# Substitutions in a nanobody against a cupin domain protein

The target is a Cupin 2 conserved barrel domain-containing protein from Candidatus Gottesmanbacteria.

Target sequence: MTKIISQITTKSGHQLFVHVRLTAKKTEFVTKNDFFLQIGQLVFEKNYEAKKHKHVLNVRRIPYTAEFLLVQSGRLEYFIWDYDNAEKLIKTGIAKANDLLILGKVAHSFRSLSKTRIIEVKQGPYLGKLDKIYS

Starting nanobody, numbered sequentially along the chain: QVQLQESGGGLEQPGGSLRLSCATSGVLVRYLTLGWYRQAPGKQRELVATFTILGVTDYADFVEGRFTISRDNAKNTVYLQMNGLRPEDTAVYYCHAFLLSANMANSKSYWGQGTQVTVSS

Co-folded model of the target and the binder:
């Protein structure tokens, strides 16, 4: 089973940050349905067949850049700061192999504790230099 | 000036225990991410344990539950309790501190001089 190591949510339960340790036991989705970028683990048995399908075209409003970091190897120390107060540190922790960081409306910084490989997925289109504010 | 001074190393037999200490001055340990690293002859320095500024701990896989990192804010000291020692634990053990700044460019890293741990075969 997927294990939540650390998270930040609003009072209504909207996810702002999640640190999850993934397992490949069975198909499950990690994000709640209302998160603006969805991720899950898919586990198919031998001879599984997915029916041909297409997704209905929908216009969606995406109010902030959501980001997933999947740690493939190494150790990554993360620092999660309040989105509106860049001096307010809320969470720290260490992500390692098979850990997923789900980044919503927070500020973040990292340092590696060893050589670390990460797959990053984030909401696009990418806006170049306009995409982030450093503090 | 931030300074880290390790102590508590020595010679031990397999299955034995040692407690390493890292006395810290020039900064309060409560504001640091603290770690223990080790380096065996001919090998690269590797992470053993971490204690983040907000109290999250993490251990390398090879620790296998045998070691415990802890922080004593009153003594300004970080510890590594090492139980179930094995010959492959033989190494120089280094204390490390990371001083986080809200402006990450101002963050700093500090190392101690190391303490030798030897586990007889």
């Amino acid at each position: 089973m997927t294990k939540i190591i650390s998270q930040i949510t609003t009072k209504s339960g909207h996810q702002l940050f999640v640190h999850v340790r993934l397992t490949a036991k069975k198909t499950e989705f990690v994000t709640k349905n209302d998160f603006f970028l969805q991720i899950g683990q898919l586990v198919f048995e031998k001879n599984y067949e997915a029916k041909k399908h297409k997704h209905v075209l929908n216009v969606r409003r995406i109010p902030y850049t959501a980001e997933f970091l999947l740690v493939q190897s190494g150790r990554l120390e993360y620092f999660i700061w309040d989105y509106d107060n860049a001096e307010k540190l809320i969470k720290t922790g260490i992500a390692k192999a098979n850990d997923l960081l789900i980044l919503g409306k927070v500020a973040h910084s990292f340092r590696s504790l060893s050589k670390t490989r990460i797959i990053e997925v984030k909401q696009g289109p990418y806006l170049g230099k306009l995409d982030k504010i450093y503090s | 000036q931030v300074q880290l001074q390790e102590s508590g190393g020595g010679l031990e037999q397999p299955g034995g225990s040692l407690r390493l200490s890292c006395a810290t001055s020039g900064v309060l340990v409560r504001y640091l991410t603290l770690g223990w690293y080790r380096q065996a002859p001919g090998k690269q320095r590797e992470l053993v344990a971490t204690f983040t500024i907000l109290g999250v701990t993490d251990y390398a896989d090879f620790v296998e539950g045998r070691f415990t990192i802890s922080r004593d804010n009153a003594k300004n000291t970080v510890y590594l309790q090492m139980n179930g020692l094995r010959p492959e634990d033989t190494a120089v053990y280094y204390c490390h501190a990371f001083l986080l700044s809200a402006n990450m460019a101002n963050s700093k890293s500090y190392w101690g001089q190391g303490t030798q741990v030897t586990v007889s075969s």

All structures and binding effects here are inferred by computation, not observed in experiments.

## T to N at position 33, V to P at position 56, D to Y at position 58, F to V at position 98

Do these substitutions, spanning all three CDRs, strengthen or weaken the predicted complex?

Result: They weaken it greatly, and the starting design remains the parent.

In the parent, T33 hydrogen-bonds to the target's E77, V56 rests on its G93, D58 forms a salt bridge with its R75, and F98 lies against its F79 and R111. The variant has no reliable pose. Losing a charge pair and an aromatic ring could both matter, but the effects cannot be separated.

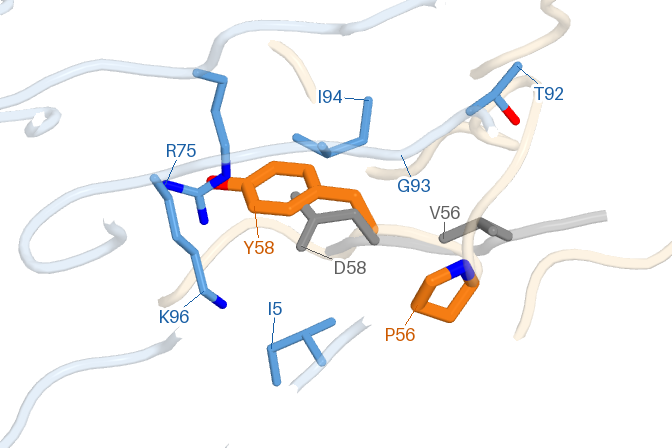
D to Y at position 58 and V to P at position 56, overlaid on the parent's pose near target R75, G93 and I94, with old side chains gray, new ones orange and target residues blue. Only one of the repeated predictions is pictured each time, with dashes for its possible hydrogen bonds; the description keeps to bonds found in a majority of the models.

## Y to F at position 59, F to R at position 98, S to A at position 101, N to F at position 103

What do these CDR2 and CDR3 substitutions do to predicted affinity?

Result: They reduce it sharply, so the parent stays.

No dependable pose emerges. The parent's S101 and N103 only graze the target, and Y59 bonds to target R75 through its backbone, which F retains. Position 98 is the likeliest suspect, since it now puts a positive charge where a ring lay against target R111.

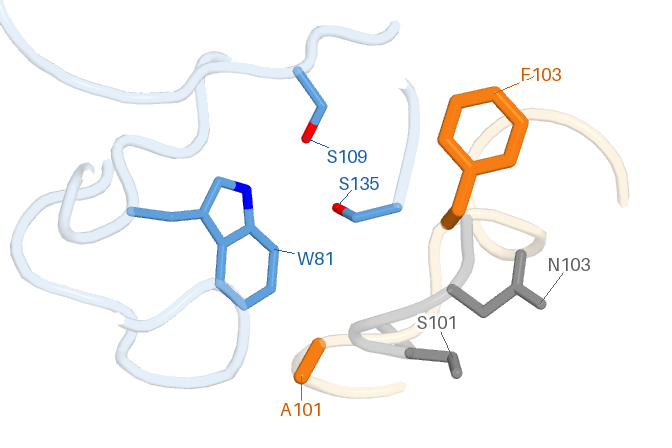
N to F at position 103 and S to A at position 101, overlaid on the parent's pose near target W81, S109 and S135.

## T to R at position 52, I to G at position 53, D to S at position 58, L to R at position 100

Are these substitutions bad news for predicted binding?

Result: Yes, very bad news, and they are discarded.

The parent's L100 sits against the target's F79, W81 and L89, a hydrophobic patch that should suit a charged R poorly. S58 also cannot replace the salt bridge to target R75. With no trustworthy pose, both explanations are tentative.

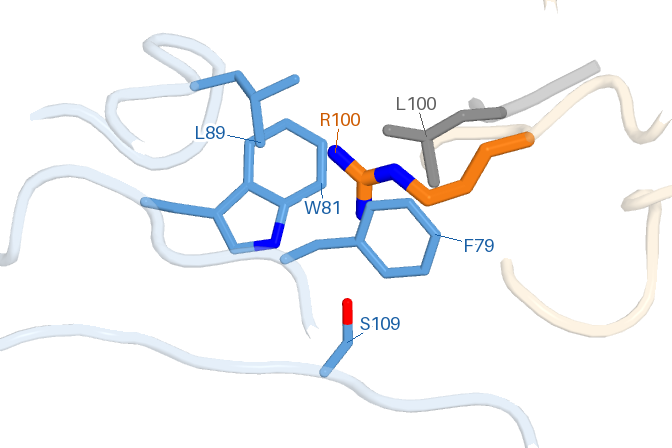
L to R at position 100, overlaid on the parent's pose beside target F79, W81 and L89.

## M to W at position 104

Is this CDR3 substitution predicted to be affinity-enhancing, affinity-reducing or affinity-neutral?

Result: Roughly affinity-neutral, so the parent is kept.

M104 touches the target's S109, while the broader W also reaches F79 and F110. However, the binder's T52 loses its hydrogen bond to target T92, V56 leaves target G93, and A102 leaves target W81. The gains and losses may cancel.

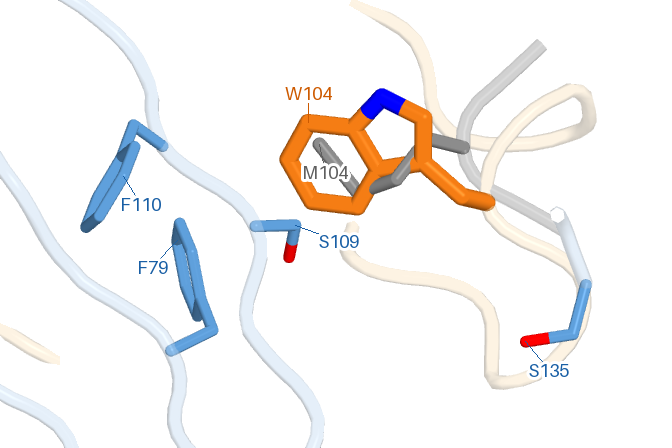
M to W at position 104, with target F79, S109 and F110.

## T to R at position 52

Does this CDR2 substitution disrupt the modelled association?

Result: Yes, association is weakened, and T52 stays.

R52 still touches the target's I94 but drops the hydrogen bond to T92. The binder's Y31 gains contacts with target W81 and L89, while T33 loses target E77 and L47 loses target L113. The long side chain may be nudging the nanobody into a poorer fit.

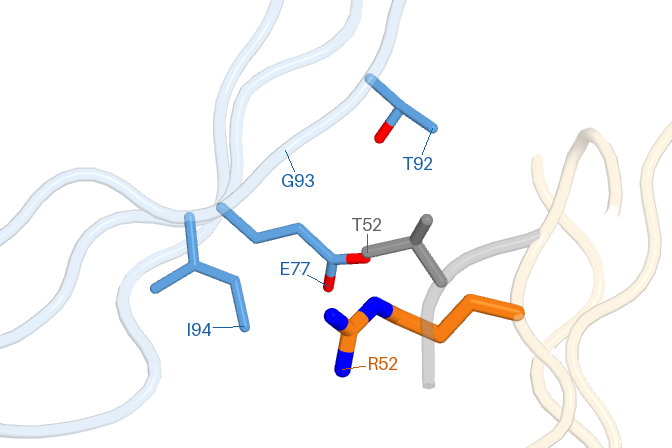
T to R at position 52, with target E77, T92 and I94.

## T to S at position 52, Y to H at position 59, L to F at position 100, N to S at position 103

In which direction do these substitutions push predicted binding?

Result: Steeply downward, leaving the parent in place.

The variant cannot be placed with confidence. S52 lacks a methyl group that may help T rest on the target's I94, and F100, though hydrophobic, may crowd the target's F79 and W81. Neither is tested alone.

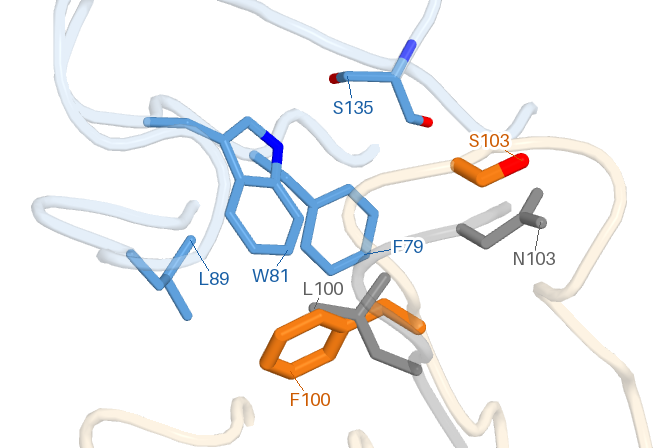
L to F at position 100 and N to S at position 103, with target F79, W81, L89 and S135.

## L to N at position 34, L to D at position 54

Does this pair strengthen or weaken the predicted complex?

Result: It strengthens it, and this variant becomes the parent.

In CDR2, L54 leans on the target's K91 and T92, whereas D54 hydrogen-bonds to both the backbone and side chain of T92. The binder's D58 also settles against target R75, although T52 loses its bond to target T92 and V56 leaves target G93. A carboxylate plausibly suits this polar spot. Position 34 in CDR1 makes no lasting target contact with either residue, but it could contribute indirectly.

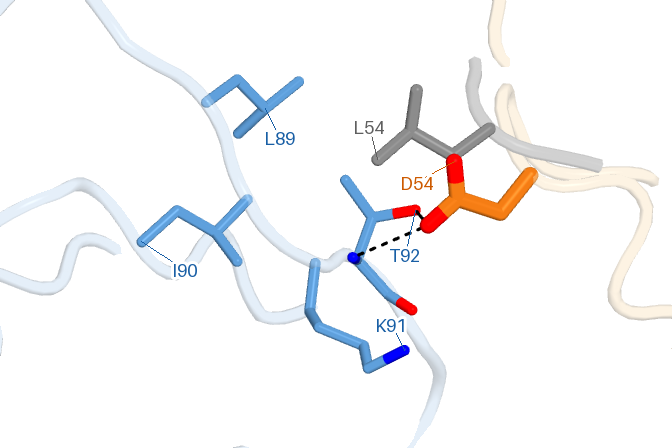
L to D at position 54, with target K91 and T92.

## T to V at position 50, I to T at position 53, D to K at position 58, L to F at position 100

What do these substitutions do to predicted affinity?

Result: They reduce it severely and are not kept.

In this parent, D58 forms salt bridges with the target's R75 and K96, so K58 would probably be repelled. The substitutions also alter T50, which rests on target I94 and L113, and enlarge position 100. No credible pose shows which matters most.

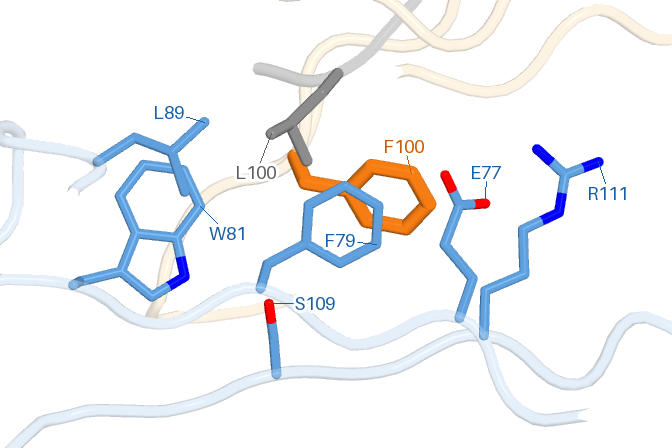
L to F at position 100, with target F79, W81 and L89.

## L to S at position 28

Is this CDR1 substitution bad news for predicted binding?

Result: No, it is neither good nor bad, and L28 stays.

Neither side chain makes sustained contact with the target, which probably explains why a polar residue serves about as well as a hydrophobic one.

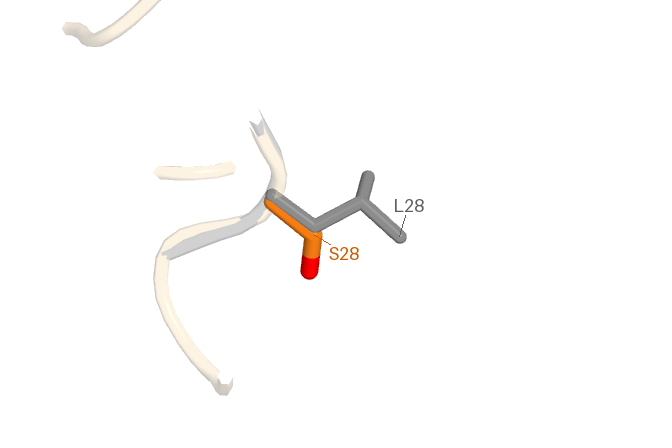
L to S at position 28, with no target residue near enough to draw.

## D to S at position 54, Y to R at position 59, F to R at position 98, L to P at position 100

Is this set predicted to be affinity-enhancing, affinity-reducing or affinity-neutral?

Result: Strongly affinity-reducing, so the parent stands.

The pose is unresolved, and all four positions touch the target in the parent. The carboxylate bonded to target T92 is gone, R59 and R98 add positive charge near target R75 and R111, and P100 may distort CDR3.

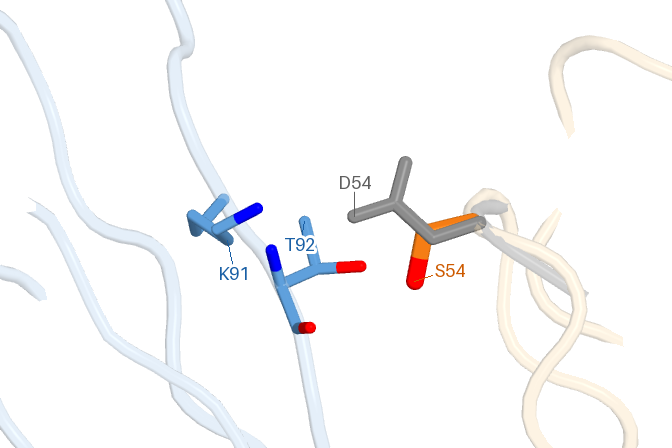
D to S at position 54, overlaid on the parent's pose beside target K91 and T92.

## A to R at position 102

Does this CDR3 substitution disrupt the modelled association?

Result: Yes, association suffers, and A102 is retained.

A102 touches the target's W81 and E87. R102 gains a salt bridge with E87 but leaves W81. That loss is tolerated with W at position 104, so the contacts do not fully explain the decline. The salt bridge may not repay the cost of immobilising a long, well-hydrated side chain.

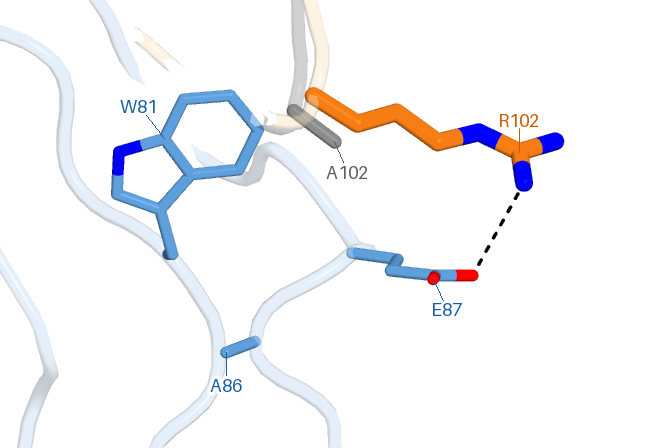
A to R at position 102, with target W81, A86 and E87.

## Y to W at position 59, L to Y at position 100

In which direction does this pair push predicted binding?

Result: Far downward, and the parent is unchanged.

No convincing pose is found. Y100 brings bulk and a hydroxyl to the target's F79, W81 and L89, and may fit badly. W59 could instead disturb the backbone bond to target R75.

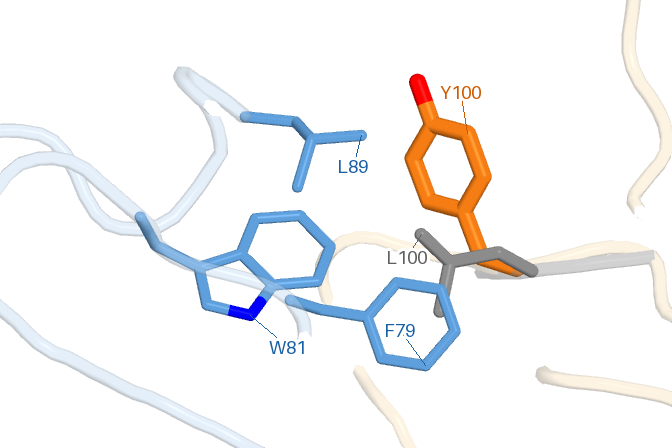
L to Y at position 100, with target F79, W81 and L89.

## M to W at position 104

Does this substitution strengthen or weaken the predicted complex in a parent carrying N34 and D54?

Result: It strengthens it, and this variant becomes the parent.

W104 again extends the contact from the target's S109 to F79 and F110, and A102 again leaves target W81. This parent, however, already lacks the T52 and V56 contacts lost on the earlier attempt. The larger ring may therefore add packing at less cost.

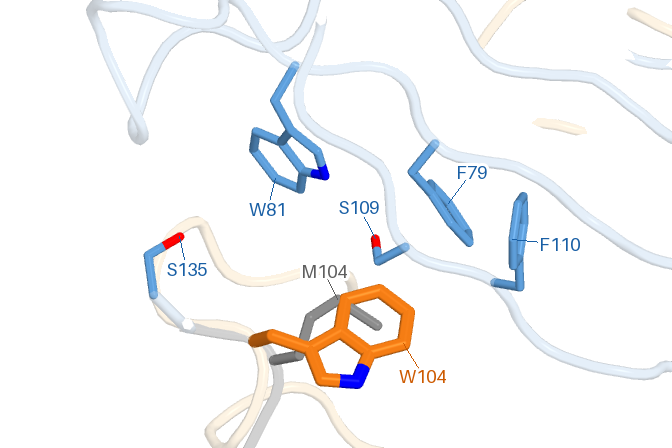
M to W at position 104, with target F79, W81, S109 and F110.

## R to K at position 30, T to N at position 52, I to R at position 53, V to I at position 56

What do these CDR1 and CDR2 substitutions do to predicted affinity?

Result: They raise it, and all four pass into the new parent.

N52 trades contact with the target's I94 for a hydrogen bond to T92. Positions 53 and 56 previously have no stable contact, but R53 now lies against target T92 and I56 brushes T92, G93 and I94. Position 30 remains out of contact, and D54 loses its bond to the target backbone. Fuller coverage of this strand may explain the gain, though no single substitution can be credited.

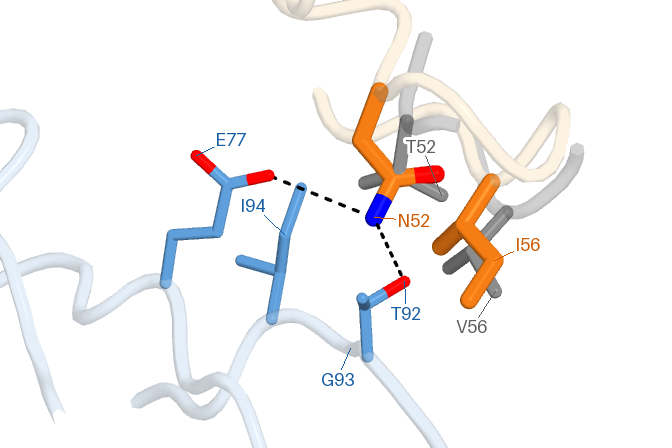
T to N at position 52 and V to I at position 56, with target T92, G93 and I94.

## L to V at position 100

Is this CDR3 substitution bad news for predicted binding?

Result: No, it makes little difference, and L100 stays.

The shorter V keeps the target's F79 and W81 but misses L89. In apparent compensation, the binder's R53 reaches target L89, N52 touches target I94, and D54 regains its bond to the backbone of target T92.

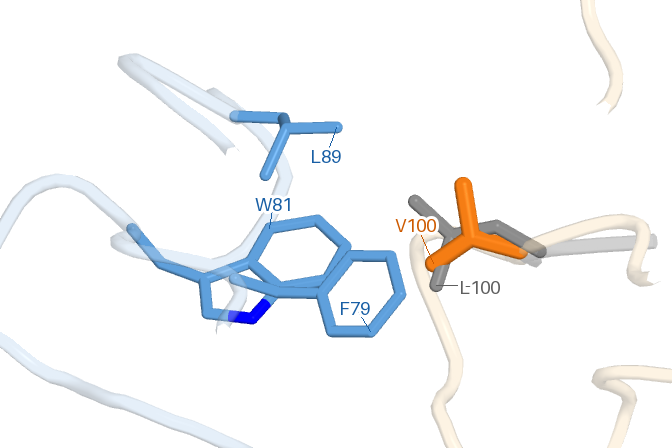
L to V at position 100, with target F79, W81 and L89.

## What the target wants

The best design carries K30, N34, N52, R53, D54, I56 and W104. It is predicted to bind far better than the start, with a confidently modelled interface.

Final sequence: QVQLQESGGGLEQPGGSLRLSCATSGVLVKYLTNGWYRQAPGKQRELVATFNRDGITDYADFVEGRFTISRDNAKNTVYLQMNGLRPEDTAVYYCHAFLLSANWANSKSYWGQGTQVTVSS

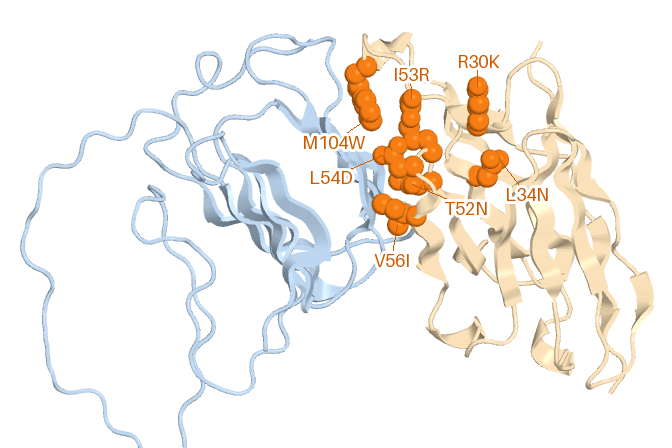
The final complex, with the target pale blue, the binder pale orange and side chains that differ from the start as orange spheres.

In CDR3, the predictions favor hydrophobic side chains around the target's F79 and W81: F at 98, L or V at 100, and W at 104, whose benefit appears with N34 and D54 present. At 102, the small A is preferred to R.

In CDR2, they favor short hydrogen-bonding residues at 52 and 54 facing target T92, with R53 alongside. The acidic D58 pairs with target R75 and K96, while framework D61 and the backbone of Y59 also hold R75. The binder's T33 bonds to target E77, and its Y37, L47 and T50 gather around target L113.

The predictions argue against R at 52 or 102. They also caution against replacing D58, Y59 or F98, or putting aromatic, charged or proline residues at 100, although those substitutions are only tested in combinations.